Side-chain changes in a minibinder against a YbjN domain-containing protein

The starting design was an 81-residue minibinder that sat with its strands and loops against a largely β-stranded face of its target, a YbjN domain-containing protein from a Pseudomonadales bacterium. All the structures and outcomes here were computed, and none was measured in a laboratory.

Target sequence: MKLHAIKEFLCEEGFRAQLDDDNDVIFKYEGKTLFIESDDNDNIFIRIVLPNVWSIGSEAERQRAYVCASNINYEYKVVKVVLTAHDNINLSLELFLPDEHAFIAVFERSLSALNSAHRAFAEAMSSYSESEEKQAILLN

Starting design: GISVKPNEYGLLPVKVDEDDKDVTEEDLKDAVRDFIKSNPDIDPDDVEIEDVESQDPGGRNYNVVVKGKDGYLKLSKKDLQ

The binder's Y9 and L11 lay against a patch around target F35, while its D51 and E53 paired with target K28. Binder P13, K15, N61 and N63 lined the target stretch from P51 to S55, and binder Y72 and K74 sat by the acidic target loop containing D21 and D22. Each variant was made from the best design so far, which we will call the baseline, and compared with it.

1. The first variant combined E8→Q and Y72→E, and the predicted effect was strongly negative. In the binder's loops, E8 had hydrogen-bonded to target T84 and N90, and Y72 had rested on target Q18 and I26. The variant could not be placed reliably, leaving no new contacts to inspect. Trading a ring for a carboxylate near the acidic loop may have hurt, but either change could have been responsible. Both were dropped.

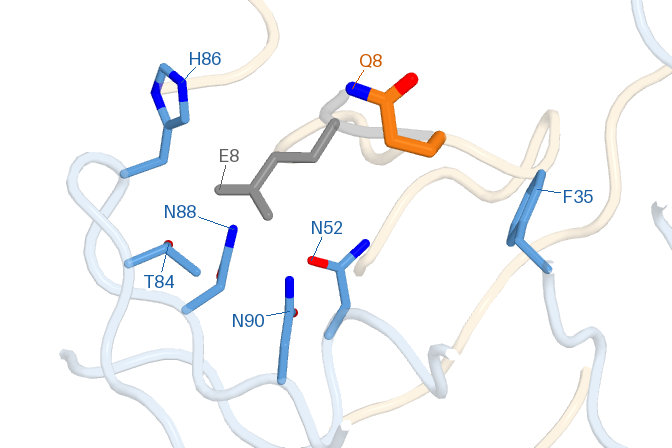
E8→Q, laid onto the starting pose near target T84, H86 and N90, with the old side chain gray, the new one orange and target residues blue. Only one of the repeated predictions is pictured each time, with dashes for its possible hydrogen bonds; the text follows the consensus of the predictions, so the two can differ.

2. Pairing E8→Q with D56→A was predicted to be neutral. Binder Q8 lost the glutamate's hydrogen bonds and only grazed target T84 and N90, while alanine at loop position 56 still leaned on target W54. Those bonds seemed dispensable, which shifted suspicion for the previous result toward Y72→E. The starting design remained the baseline.

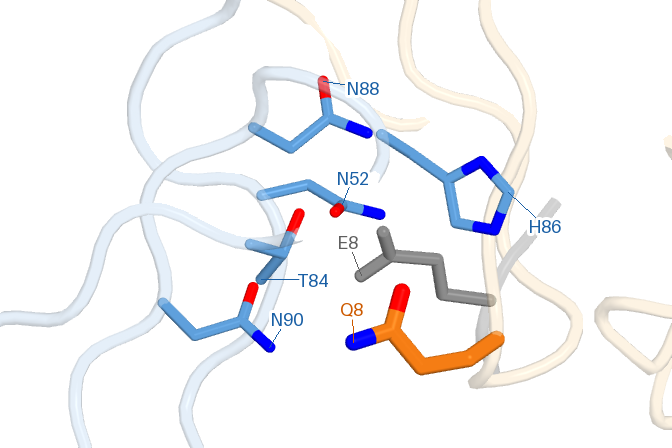
E8→Q beside target T84, H86, N88 and N90.

3. With D51→M and N63→I, the modelled interaction got much weaker. On the binder's third strand, D51 had formed a salt bridge with target K28; on the fourth, N63 had hydrogen-bonded to target N52 and the backbone of target P51. Neither hydrophobic replacement could supply such bonds, which may explain why no dependable binding arrangement emerged. The pair was discarded, with the share of each change unknown.

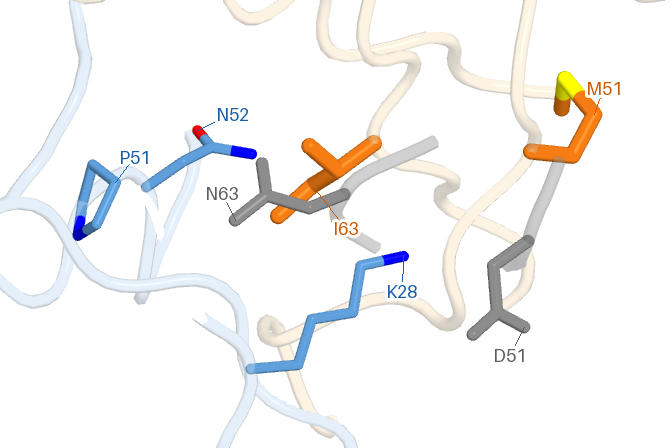
D51→M and N63→I with target K28, P51 and N52.

4. Q55→I, alone, was predicted to be neutral. Like the glutamine, isoleucine in this binder loop nestled against target K32 and V53, and the hydrogen bond to target H118 survived because it came from the binder's backbone. The side-chain amide was apparently unnecessary. The baseline stayed as it was.

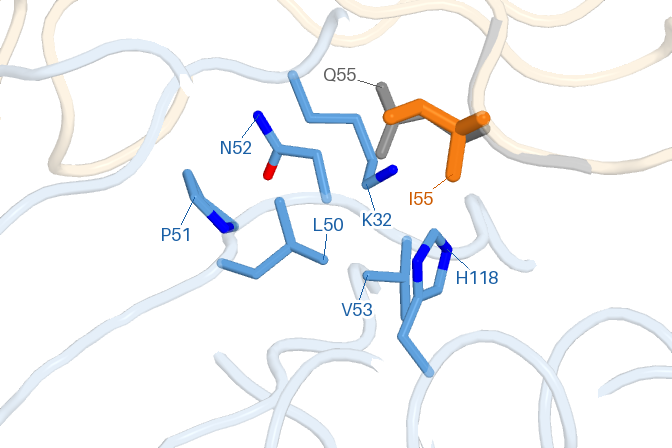
Q55→I among target K32, V53 and H118.

5. Next came S54→Q and L73→P, and the predicted effect was positive. Binder position 54, on the third strand, went from brushing target K32 to making a backbone hydrogen bond with it, and the loop proline came just within reach of target D21. Elsewhere, binder E50 gained a salt bridge to target K28, and binder K5 and P13 reached target D87 and N88, respectively. This suggested a small adjustment in how the binder sat, attributable to neither change alone. Both entered the baseline.

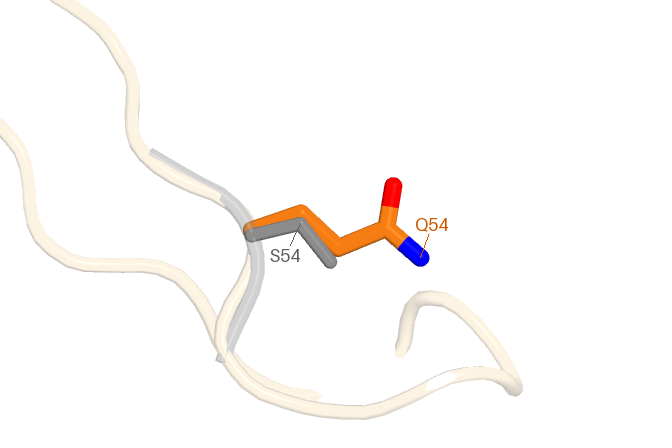
S54→Q on the binder, with no target residue close enough to draw.

6. P13→S, on the binder's second strand, made the modelled interaction stronger. Proline had lain against target N52 and N88; serine stayed against N52 and added a hydrogen bond to it. A small hydroxyl suits an asparagine neighbor, offering a bond that a proline ring cannot, and that was a plausible source of the gain. Binder K5 also traded a bond to the target backbone at I56 for one at H86. The serine was carried forward.

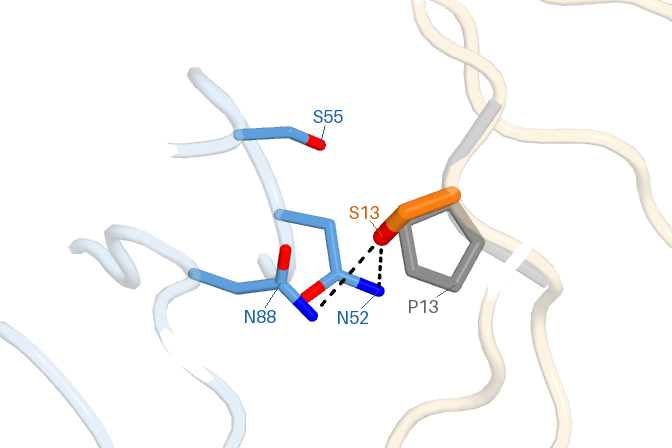
P13→S next to target N52, S55 and N88.

7. E50→R with E53→F, both on the third strand, was predicted to be deleterious. Each glutamate lost its salt bridge to target K28. The arginine found no lasting partner, and the phenylalanine still covered target G31 and K32 but gave up the hydrogen bonds to target T33. A lysine beside a threonine probably favors an acidic, hydrogen-bonding partner over these replacements. Neither change was kept.

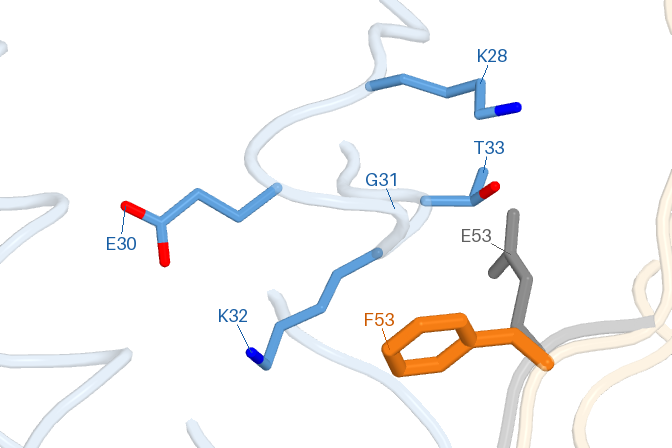
E53→F facing target K28, G31, K32 and T33.

8. The loop change E18→A left the modelled interaction about the same. The glutamate had only skimmed target S129, and the alanine was similarly marginal at target E133. There was apparently little to gain or lose at this fringe, and the baseline stood.

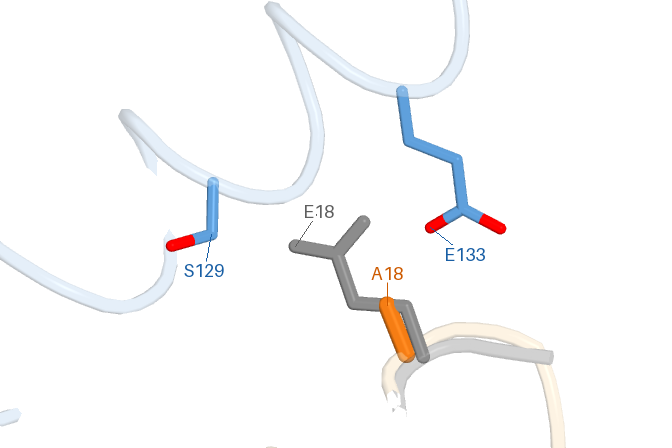
E18→A with target S129 and E133.

9. Y9→F together with L11→S was predicted to be neutral. The loop's aromatic ring stayed on target F35, E37 and V49, without its hydrogen bond to E37. Serine on the second strand gave up most of leucine's packing against target T33 and F35. Binder S13 also lost its bond to target N52, but new contacts from binder P6 to target H86 and N88 may have compensated. The variant was set aside.

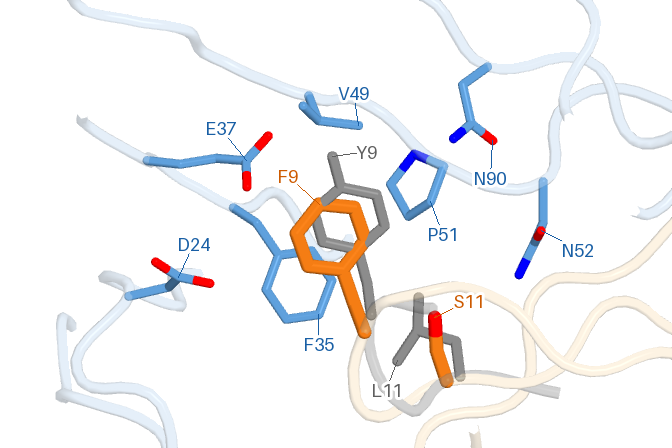
Y9→F and L11→S near target F35, E37, V49 and P51.

10. For P73→D and K77→G, both in binder loop positions, the predicted effect was negligible. The aspartate put a negative charge near target D21, and position 77 had no persistent contact in either the baseline or the variant. Like charges can be screened by water, which might explain the tolerance. The baseline did not move.

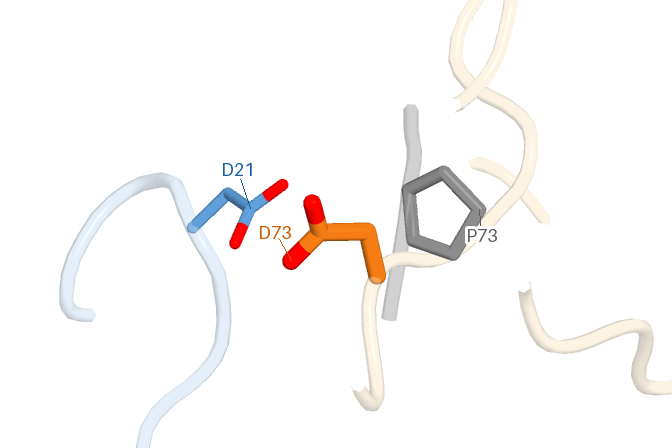
P73→D beside target D21.

11. Q54→E was predicted to be neutral. The glutamine only lightly touched target K32 in this baseline, whereas the glutamate bonded to it through the binder's backbone, a contact that requires no particular side chain. Binder R60 lost its salt bridge to target E61 at no evident overall cost. Glutamine was retained.

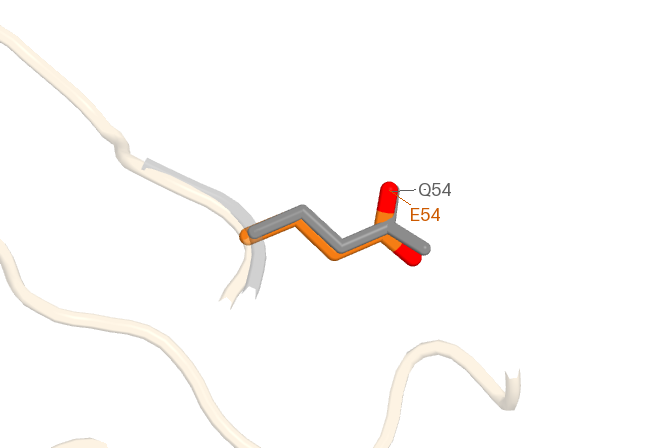
Q54→E on the binder, with no target residue within drawing range.

12. When S13→Y was combined with N61→Y, the modelled interaction got far weaker. Binder Y13 lost serine's hydrogen bond to target N52 and extended to target S55, while binder Y61, on the fourth strand, kept the contacts with target W54 and the S55 backbone. With both rings now against target S55, binder K15 lost its hold on that residue. The added bulk may have crowded the lysine out, though neither tyrosine was tested alone. Both were rejected.

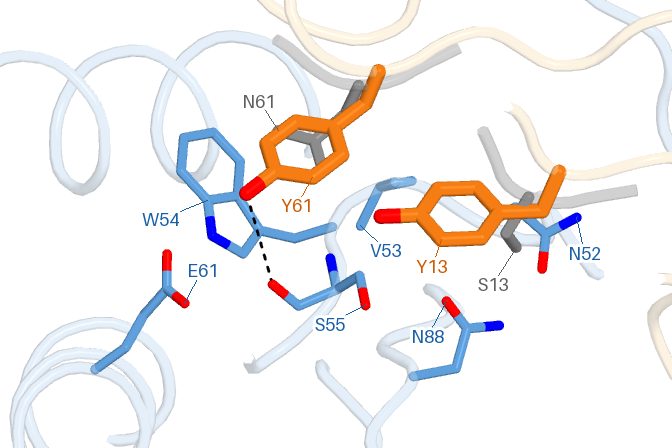
S13→Y and N61→Y around target N52, W54 and S55.

13. K5→T and Q55→Y made no appreciable difference to the modelled interaction. Threonine on the first strand lost lysine's bond to the backbone of target H86. Tyrosine kept glutamine's contacts, added packing against target L50 and H118, and bonded to the backbone of target T33. Either a gain offset a loss or neither mattered much, and the baseline was unchanged.

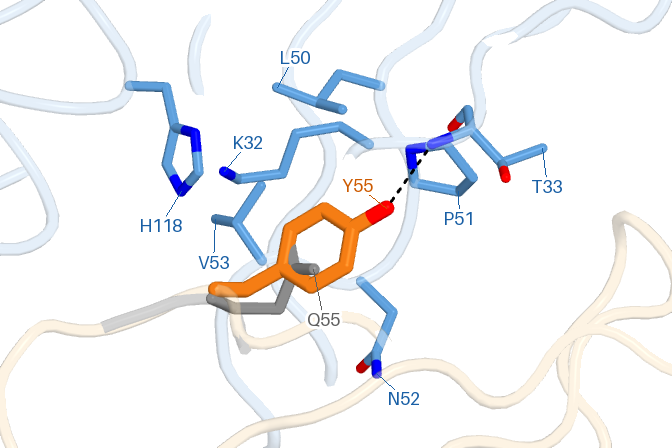
Q55→Y among target K32, T33, L50, V53 and H118.

14. Y9→F, now by itself, was predicted to be neutral. Phenylalanine covered target F35, E37, V49 and P51 just as tyrosine had, and only the hydrogen bond to E37 disappeared. This isolated the hydroxyl as dispensable and suggested that whatever the position contributed came from its ring. Tyrosine stayed in the baseline.

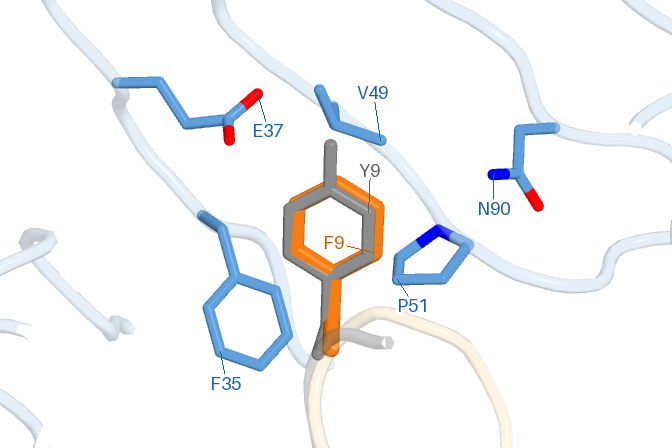
Y9→F against target F35, E37, V49 and P51.

15. With the loop changes R60→D and Y72→A, the modelled interaction held about level. Position 60 lost its salt bridge to target E61, and position 72 let go of target D20, D21 and I26. Binder P73 moved against I26, perhaps filling in. The variant was not kept, but it suggested that any harm from Y72→E had come from introducing glutamate more than from removing the ring.

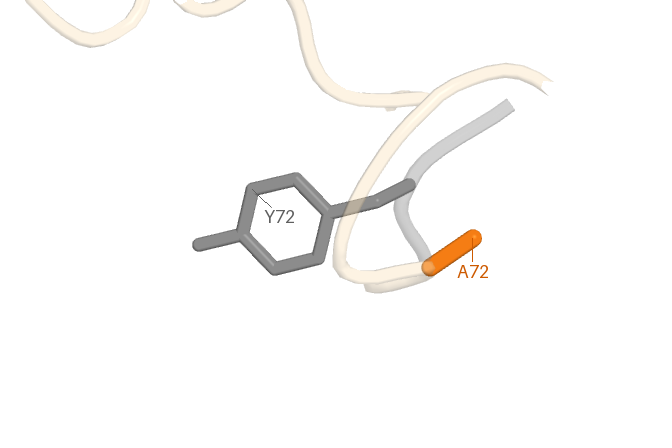
Y72→A, with the old binder laid onto the new pose and no target residue near enough to draw.

16. K15→E with Q55→Y was predicted to be strongly deleterious. On the second strand, lysine had bonded to the backbone of target S55 and formed a salt bridge with target E61. Glutamate lost both and set a negative charge beside E61. The tyrosine made the same contacts as in variant 13, where it was tolerated, so the charge reversal was the likelier cause. The pair was dropped.

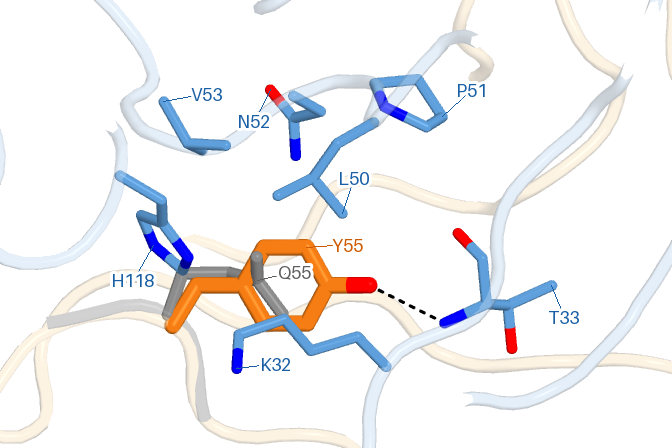
Q55→Y with target K32, L50, V53 and H118 around it.

17. For L11→N and N63→A, the predicted effect was negative. Binder N11 still touched target F35 and gained a hydrogen bond to target N52, but left target T33. Alanine lost the bond from position 63 to the backbone of target P51, and binder S13 lost its bond to target N52. Since L11→S had been tolerated and both variants replacing binder N63 had fared poorly, N63→A was the more probable culprit. Neither change was adopted.

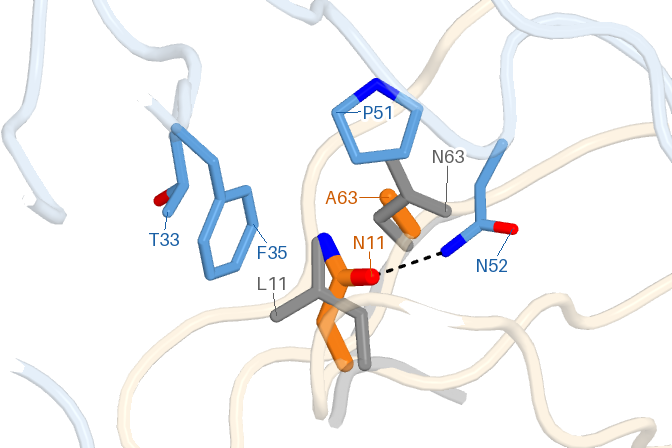
L11→N and N63→A near target T33, F35, P51 and N52.

18. S13→Y, this time with P57→Y, made the modelled interaction much weaker. Loop position 57 broadened its contact from target A122 to include H118 and R119 on the same helix. Binder Y13 spread over target N52, W54 and S55, and binder K15 lost its contacts with target S55 and E61. Both variants carrying Y13 had thus dislodged K15, pointing to excess bulk at position 13 without proving it. The baseline was retained.

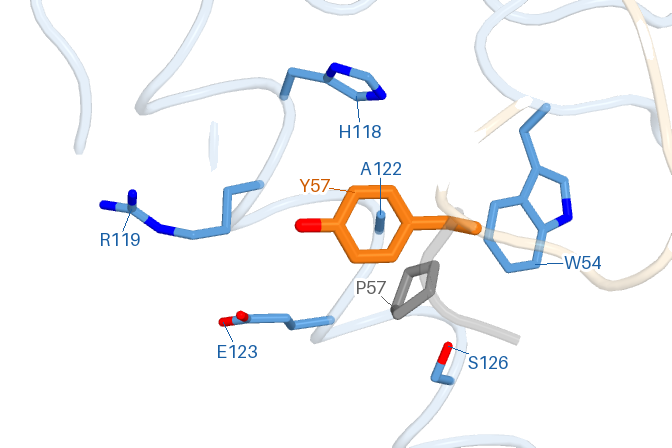
P57→Y alongside target H118, R119 and A122.

19. V32→A with G68→D was predicted to be beneficial. Position 32, in the binder's first helix, had no regular contact with the target before or after. Loop position 68 went from no stable contact to placing a negative charge near target D21, ordinarily an unfavorable arrangement. These contacts did not explain the gain, and neither change was isolated. Both were carried forward.

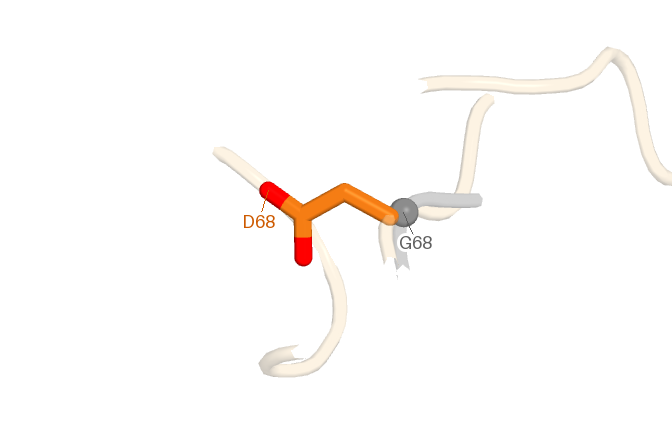
G68→D on the binder, with no target residue close enough to show.

That last variant was the best overall. It carried P13→S, V32→A, S54→Q, G68→D and L73→P, and its modelled interaction was far stronger than that of the starting design, with a confidently predicted interface.

Final design: GISVKPNEYGLLSVKVDEDDKDVTEEDLKDAARDFIKSNPDIDPDDVEIEDVEQQDPGGRNYNVVVKDKDGYPKLSKKDLQ

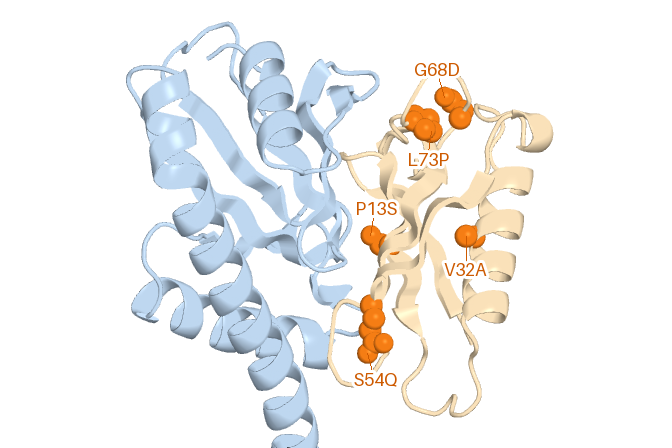
The final complex, with the target pale blue, the binder pale orange and side chains that differ from the start as orange spheres.

So what did this target want from a binder? Along the target stretch from P51 to S55, the predictions favored polar side chains that fitted the available space. Serine at binder position 13, bonded to target N52, was the only change predicted to be beneficial on its own. Paired changes also pointed to asparagine at binder position 63, facing the target backbone at P51, and lysine at 15, reaching target S55 and E61. Around target K28 and T33, the predictions favored keeping the acidic group of binder E50, D51 and E53, although their individual contributions were not separated.

Other binder positions were more forgiving. Position 9 covered the patch around target F35 with either tyrosine or phenylalanine, position 55 accepted glutamine, isoleucine or tyrosine, and the side chains of R60 and Y72 could be given up together. The predictions argued against a bulky ring at binder position 13, a negative charge at 15, hydrophobic or basic replacements in the acidic group, a nonpolar residue at 63 and probably glutamate at 72. Negative charge near target D21 was not penalized everywhere, and extra contacts from a larger side chain did not by themselves bring a stronger modelled interaction.